# Reading a Nanobody Interface on ACR, Change by Change

The target is ACR; the sequence here may be one domain of it: MRTWRDGDGTLTVDTKSEAEPGARAREVPLRIAASYRARTKGLLGRDGIEGAMMLTPCGSVHTFRMRFPIDVAYLDRKFRVLAVTTMKPGRLGLPRLRARHVVEAEAGAMERWGVRPGVRLELKAASATAP

The starting nanobody, numbered sequentially like the target: EVQLVESGGGLVQAGGSLRLFCAASGFTLSDYNIAWLRQAPGKRREWVALILIDGDAYYADSVKDRFTISRDNAKNTVSLQMNSLKPEDTAIYFCARFAGYAGDLWGQGTQVTVSS

Computed backbone of the complex, before any changes:
Amino acid sequence: MRTWRDGDGTLTVDTKSEAEPGARAREVPLRIAASYRARTKGLLGRDGIEGAMMLTPCGSVHTFRMRFPIDVAYLDRKFRVLAVTTMKPGRLGLPRLRARHVVEAEAGAMERWGVRPGVRLELKAASATAP
Amino acid sequence: EVQLVESGGGLVQAGGSLRLFCAASGFTLSDYNIAWLRQAPGKRREWVALILIDGDAYYADSVKDRFTISRDNAKNTVSLQMNSLKPEDTAIYFCARFAGYAGDLWGQGTQVTVSS
Repeated sequence: MRTWRDGDGTLTVDTKSEAEPGARAREVPLRIAASYRARTKGLLGRDGIEGAMMLTPCGSVHTFRMRFPIDVAYLDRKFRVLAVTTMKPGRLGLPRLRARHVVEAEAGAMERWGVRPGVRLELKAASATAP
Repeated sequence: EVQLVESGGGLVQAGGSLRLFCAASGFTLSDYNIAWLRQAPGKRREWVALILIDGDAYYADSVKDRFTISRDNAKNTVSLQMNSLKPEDTAIYFCARFAGYAGDLWGQGTQVTVSS
């Protein structure tokens, strides 16, 4: 099983239906929260989010004490989207037994990115050596 | 081994009370927000209650004023006191831990049956 570390990365959404044959994937800046401290901090105390944040391991979220609504994508171990929900603050999410990761973004972003059930996401941690 | 184990379930008459316990092994419960959820036969799972590290608690509307979630840090447990039980409260009850808002572990559940 792959072990994730806190840090930055890239979320790529695999969409087959693009306007042009060369245009395949949308890339989104990603923050990875894998440690207890990073997952505990998450989006609490923020007024919004740019890009996406992955929580791993994670099978459920709640939004008590959050200050803005979010989109939540639940992913299985192969990064296939199981469900996408929009959560207002002060809500309890249902746990999803197959979920291993959660990706969160501003409300409305998942639709704009084409993130929906059945889509496979690519989540890559930033490498130590950039091109 | 990191586990959550629920206990205290059973059969109780409507109007009665029952106390459930959620015990942790392999980690300290006081470092996590802890929730109870339930699933009745043929129904969707639903959240019941959440207690934060600082002791603030939140409840689903269907159980508000009847159920109380609390911590016992000395015993490394969280409990759910359920009063004025109704047949509609019949379900398997699960506890779950959250690192902040990120849930990553839940137990196998304990059955509560409320007879009319």

Every structure and effect described here is the output of a computer model: plausible, but not tested in the laboratory.

## CDR2 and CDR3 Beside Phe64 and His62

The first variant is p.Tyr58Leu/Gly103Thr, built on the starting design, which serves as the first template. Binder Tyr58, in CDR2, rests against target Phe64. Gly103, in CDR3, pairs backbone to backbone with target Gly59 and Ser60. Together the changes are predicted to be strongly damaging, so the template stays as it is. The model cannot place either new side chain reliably. Leucine lacks the ring that tyrosine offers Phe64, which may contribute, but the two effects are not separated.

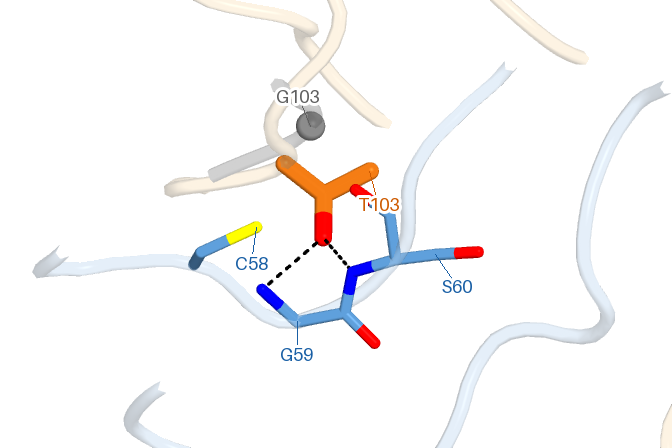
Binder change p.Gly103Thr beside target Cys58, Gly59 and Ser60, with the old side chain gray, the new one orange and the target blue. Each close-up shows one of several predicted models, with close polar atoms joined by dashes; the discussion ignores those that don't recur across predictions.

Next comes p.Asn33Thr, in CDR1, where the asparagine only grazes target His62. This change is predicted to be neutral, and the template is kept. Threonine makes the same marginal contact, so there was probably little to lose or gain.

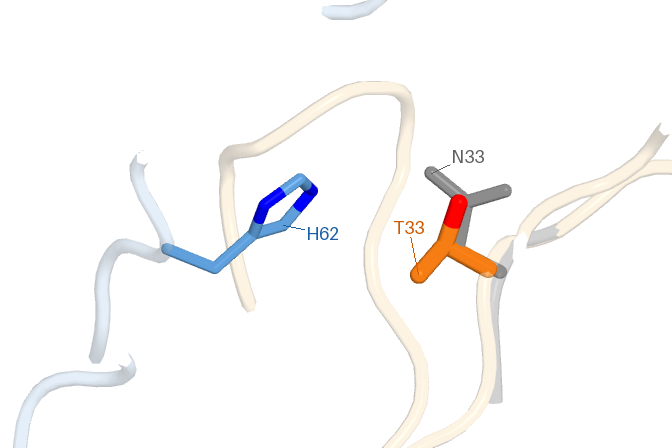
Binder change p.Asn33Thr near target His62.

The variant p.Asp54Ser/Phe98His/Ala102Arg spans two loops. In CDR2, Asp54 forms a salt bridge with target Arg65. In CDR3, Phe98 covers Ser60, Val61 and His62, while Ala102 sits against Arg39 and Leu55. The combination is predicted to be damaging and is not carried forward. The binder shifts on the target: Ser54 makes no lasting contact, His98 touches Val61, His62 and Leu92, and Arg102 ends up near target Arg100. Losing one charge pair and bringing two positive charges together probably both count against it, though their shares are unknown.

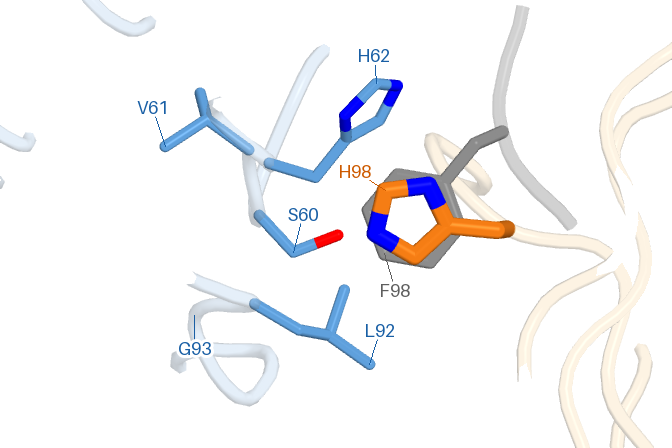
Binder change p.Phe98His near target Ser60, Val61, His62, Leu92 and Gly93.

In p.Gly100Phe, the CDR3 glycine being replaced offers no side chain, only a backbone hydrogen bond to target His62. The change is predicted to be damaging, leaving the template unchanged. Phe100 keeps that hydrogen bond and even gains contact with Thr40 and Leu44, so the contacts alone do not explain the loss. Crowding by the large ring is one possibility.

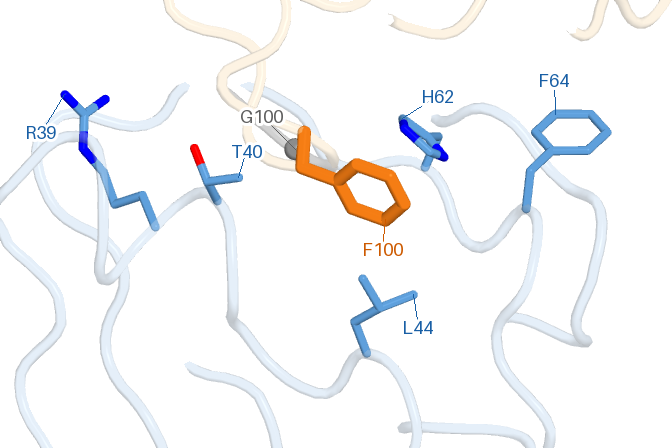
Binder change p.Gly100Phe near target Arg39, Thr40, Leu44, His62 and Phe64.

The variant p.Asp54Ala/Tyr58Lys returns to CDR2, altering the Arg65 salt bridge and the tyrosine resting on Phe64. It is predicted to be damaging, and neither change is kept. Ala54 has no steady partner on the target, while Lys58 still touches Phe64. The missing charge pair with Arg65 is a likely part of the cost, but Lys58 may matter too.

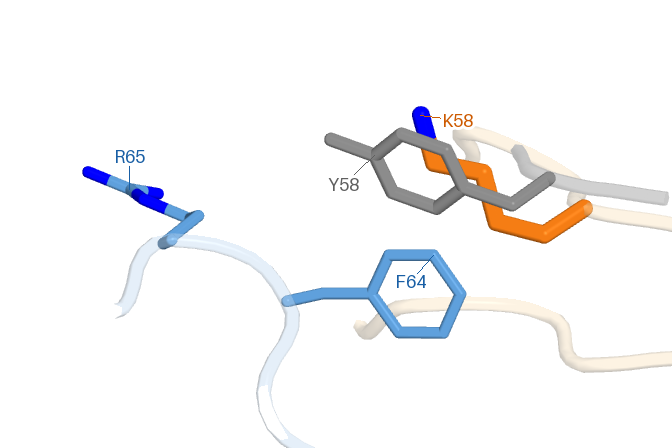
Binder change p.Tyr58Lys near target Phe64 and Arg65.

## CDR3 Around Tyr101

The variant p.Phe98Ile/Tyr101Lys alters two aromatic residues of CDR3. Phe98 lies over Ser60, Val61 and His62. Tyr101 is the busiest residue in the interface: it touches Gly42, Leu44, Leu55, Val61, His62 and Glu104, its side chain hydrogen-bonds to Glu104 and to the backbone of Leu43, and its backbone pairs with that of His62. The pair of changes is predicted to be strongly damaging, so the template stands. Neither new residue can be placed with confidence. Losing two rings at once is a reasonable suspect, but the variant cannot divide the blame.

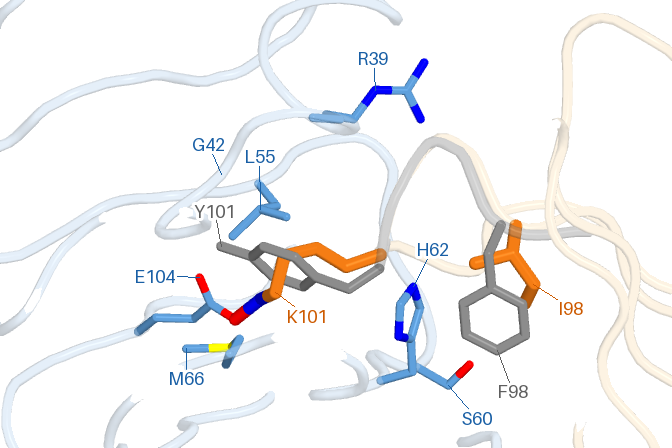
Binder changes p.Phe98Ile and p.Tyr101Lys near target Arg39, Gly42, Leu55, Ser60, His62, Met66 and Glu104.

A subtler test of the same residue is p.Tyr101Phe, which removes only the hydroxyl group. On this template the change is predicted to be tolerated, with no clear shift either way, and Tyr101 is retained. Phe101 loses both side-chain hydrogen bonds but keeps the backbone pairing with His62 and reaches Leu43, Thr63 and Met66. The retained ring and its new contacts may offset the lost polar ones.

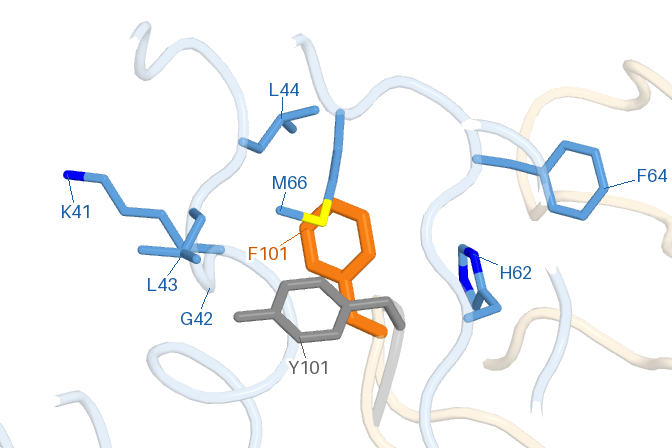
Binder change p.Tyr101Phe near target Lys41, Gly42, Leu43, Leu44, His62, Phe64 and Met66.

## CDR1 at Tyr36

The variant p.Asp31Ser/Tyr32Trp moves to CDR1. Asp31 hydrogen-bonds through its backbone to target Tyr36, and Tyr32 lies against the same residue. Together the changes are predicted to be advantageous, and both enter the new template. Ser31 keeps the backbone hydrogen bond, Trp32 keeps the contact with Tyr36, and Tyr101 now also touches Met66. Tryptophan's larger aromatic surface may help against Tyr36, but serine's share is not isolated.

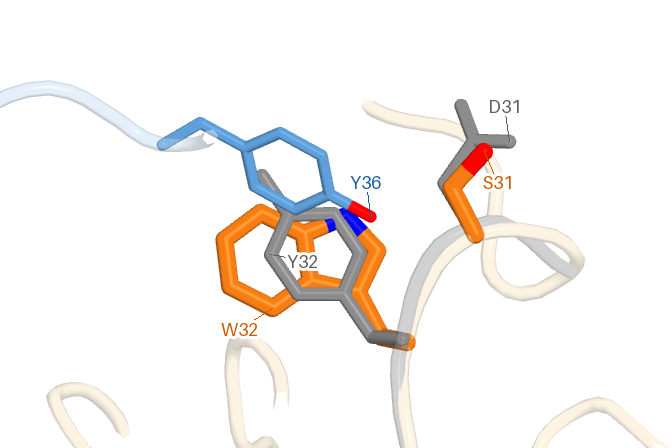
Binder changes p.Asp31Ser and p.Tyr32Trp beside target Tyr36.

The variant p.Ser31Gly/Asn33Arg/Gly100Trp builds on that template. Ser31 supplies the backbone hydrogen bond to Tyr36, Asn33 sits at the margin of His62, and Gly100 bonds to His62 through its backbone. The combination is predicted to be strongly damaging, and the template is unaltered. None of the three new residues settles into a trustworthy position. Two much bulkier side chains, one of them charged, may not fit here, although no single change can be blamed.

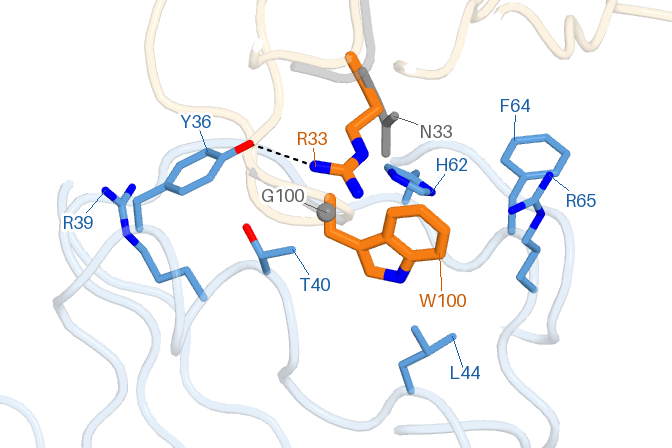
Binder changes p.Asn33Arg and p.Gly100Trp near target Tyr36, Arg39, Thr40, Leu44, His62, Phe64 and Arg65.

## CDR3 From Arg39 to Ser60

The variant p.Tyr101Met/Asp104Ala affects both the central tyrosine and Asp104, which forms a salt bridge with target Arg39 and touches Pro57. It is predicted to be strongly damaging, so both original residues remain. Met101 reaches only Leu55 and His62, and Ala104 merely touches Pro95. Contacts from Leu37, Leu50 and Trp106 to Leu92 or Leu97 also disappear. The loss of an aromatic ring and of a charge pair fits this result, but the two are not separated.

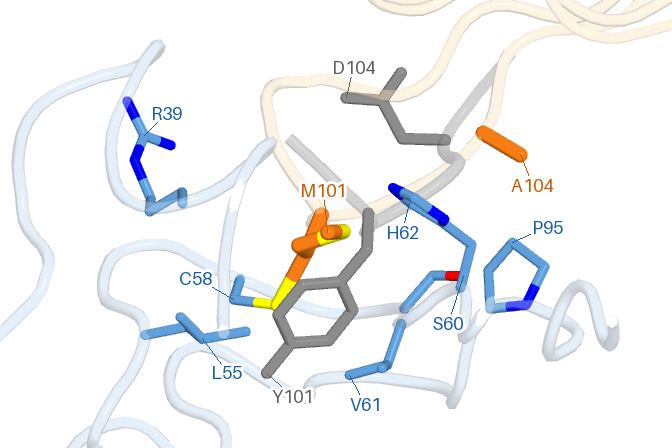
Binder changes p.Tyr101Met and p.Asp104Ala near target Arg39, Leu55, Cys58, Ser60, Val61, His62 and Pro95, with the old binder laid onto the new pose.

The variant p.Phe98Tyr/Tyr101Phe/Gly103Gln makes three changes in CDR3. In the template, Phe98 covers Ser60, Val61, His62 and Leu92, Tyr101 has its wide set of contacts, and Gly103 pairs with the backbone of Gly59 and Ser60. The set is predicted to be advantageous, and all three changes are carried forward. Tyr98 keeps Val61, His62 and Leu92; Phe101 gives up its side-chain hydrogen bonds; Gln103 preserves the backbone pairing and adds a side-chain hydrogen bond to the backbone of Ser60. That extra polar contact is a plausible source of the gain, though the credit is shared.

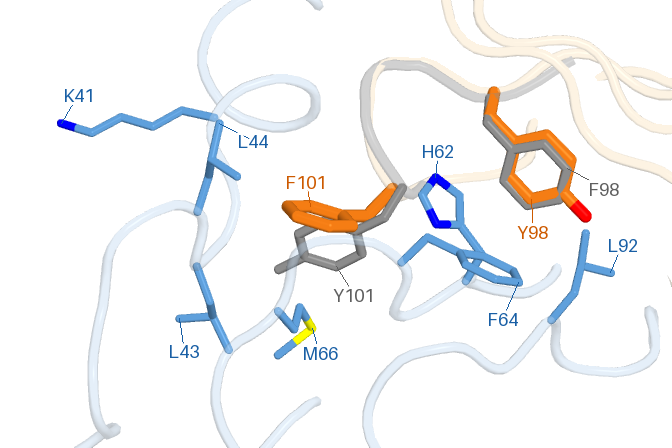
Binder changes p.Phe98Tyr and p.Tyr101Phe near target Lys41, Leu43, Leu44, His62, Phe64, Met66 and Leu92.

## CDR2 Over Phe64 and Leu92

In p.Leu50Phe/Tyr58Glu, both residues belong to CDR2. Leu50 touches His62, Phe64 and Leu92; Tyr58 lies on Phe64 and, in this template, also hydrogen-bonds to Arg65. The pair is predicted to be strongly damaging and is left behind. Phe50 keeps all three of its neighbors and Glu58 still meets Phe64, but the hydrogen bond to Arg65 is gone, as are the contacts of Trp47 with Phe64 and Leu52 with Arg65. Swapping a ring for a charged chain against Phe64 may be part of the problem; the effect of Phe50 alone is unknown.

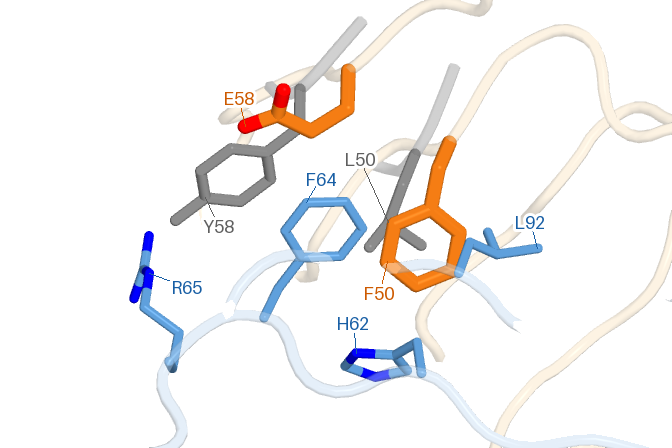
Binder changes p.Leu50Phe and p.Tyr58Glu near target His62, Phe64, Arg65 and Leu92.

## The Center of CDR3

The variant p.Phe101Tyr puts a hydroxyl group back on the central ring. Phe101 touches Gly42, Leu44, His62 and Met66 and pairs with the His62 backbone. This single change is predicted to be advantageous, and the template now carries Tyr101. Contacts with Leu55, Val61 and Glu104 return, as do the side-chain hydrogen bonds to Glu104 and the Leu43 backbone. Those polar contacts probably help here, even though losing them was neutral in the starting design.

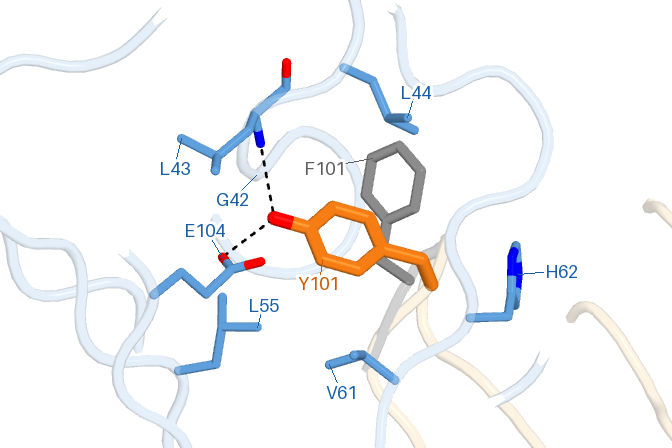
Binder change p.Phe101Tyr near target Gly42, Leu43, Leu44, Leu55, Val61, His62 and Glu104.

Next door, p.Ala102Gln replaces a small residue lying loosely near Arg39, Leu55, Cys58 and Ser60. Alone, it is predicted to be strongly damaging, and Ala102 stays. The model finds no dependable placement for Gln102. Its greater size may be hard to accommodate, but no contacts are available to confirm this.

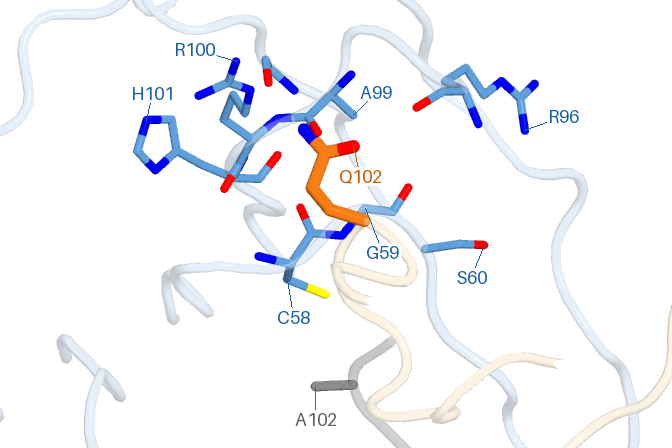
Binder change p.Ala102Gln near target Cys58, Gly59, Ser60 and Arg100, with the variant laid onto the template's pose.

The variant p.Tyr101Lys tests a positive charge in place of the restored tyrosine, with all its ring contacts and hydrogen bonds. It is predicted to be damaging, and the template keeps Tyr101. Lys101 forms a salt bridge with Glu104 and retains the backbone pairing with His62, but it loses Gly42, Leu44, Val61, Met66 and the hydrogen bond to Leu43. One charge pair apparently does not make up for the missing aromatic surface.

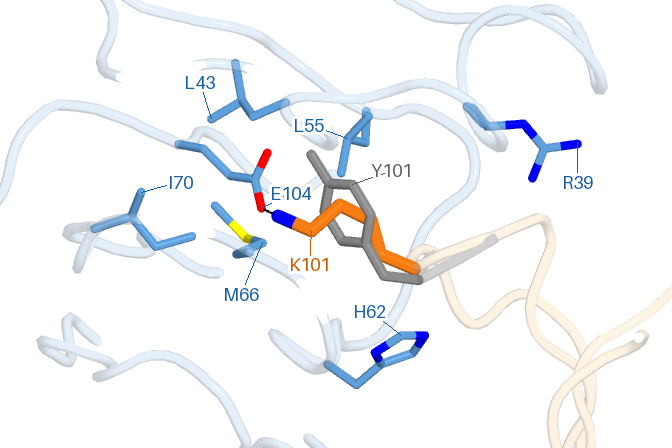
Binder change p.Tyr101Lys near target Arg39, Leu43, Leu55, His62, Met66, Ile70 and Glu104.

The variant p.Tyr98Gly/Tyr101Phe strips the side chain from Tyr98, which covers Val61 and His62, and removes the hydroxyl from Tyr101. It is predicted to be strongly damaging, and neither change is adopted. No reliable placement emerges for either residue. Phe101 with Tyr98 intact was the earlier, less favored template, so the larger drop here suggests that losing the ring at 98 adds a cost of its own.

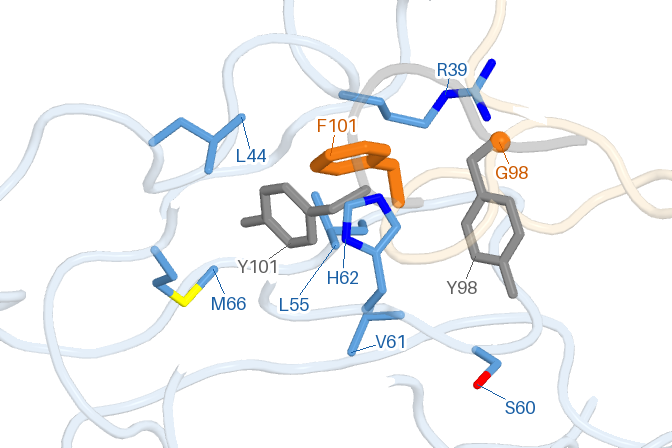
Binder changes p.Tyr98Gly and p.Tyr101Phe near target Arg39, Leu44, Leu55, Ser60, Val61, His62 and Met66, with the variant laid onto the template's pose.

## The Complete Interface

The best design is therefore the template reached with p.Phe101Tyr. Relative to the start it carries p.Asp31Ser/Tyr32Trp/Phe98Tyr/Gly103Gln, a set predicted to be strongly advantageous overall: EVQLVESGGGLVQAGGSLRLFCAASGFTLSSWNIAWLRQAPGKRREWVALILIDGDAYYADSVKDRFTISRDNAKNTVSLQMNSLKPEDTAIYFCARYAGYAQDLWGQGTQVTVSS

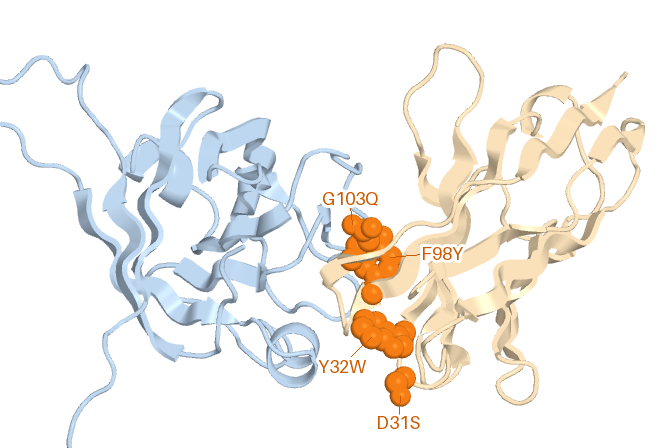
The whole final complex, with the target pale blue, the binder pale orange and the side chains that differ from the start shown as orange spheres.

## What This Target Wants From a Binder

The predictions favor a tyrosine at binder position 101, where a ring can meet Leu44 and His62 while the hydroxyl group serves Glu104 and the Leu43 backbone. Phenylalanine is the closest substitute, and its cost depends on the surrounding design; lysine is disfavored even alone, and methionine fails in company. Position 98 also favors an aromatic residue over Val61 and His62.

Around this center, the predictions support tryptophan at 32 against Tyr36 and glutamine at 103 beside Ser60, though both arrived with other changes. Aspartates at 54 and 104 suit Arg65 and Arg39, and tyrosine at 58 suits Phe64; every variant replacing them is disfavored, but always in combination.

What to avoid is bulk at 100 and 102. Phenylalanine at 100 and glutamine at 102 are each predicted to be damaging alone, so glycine and alanine remain the safer choices there.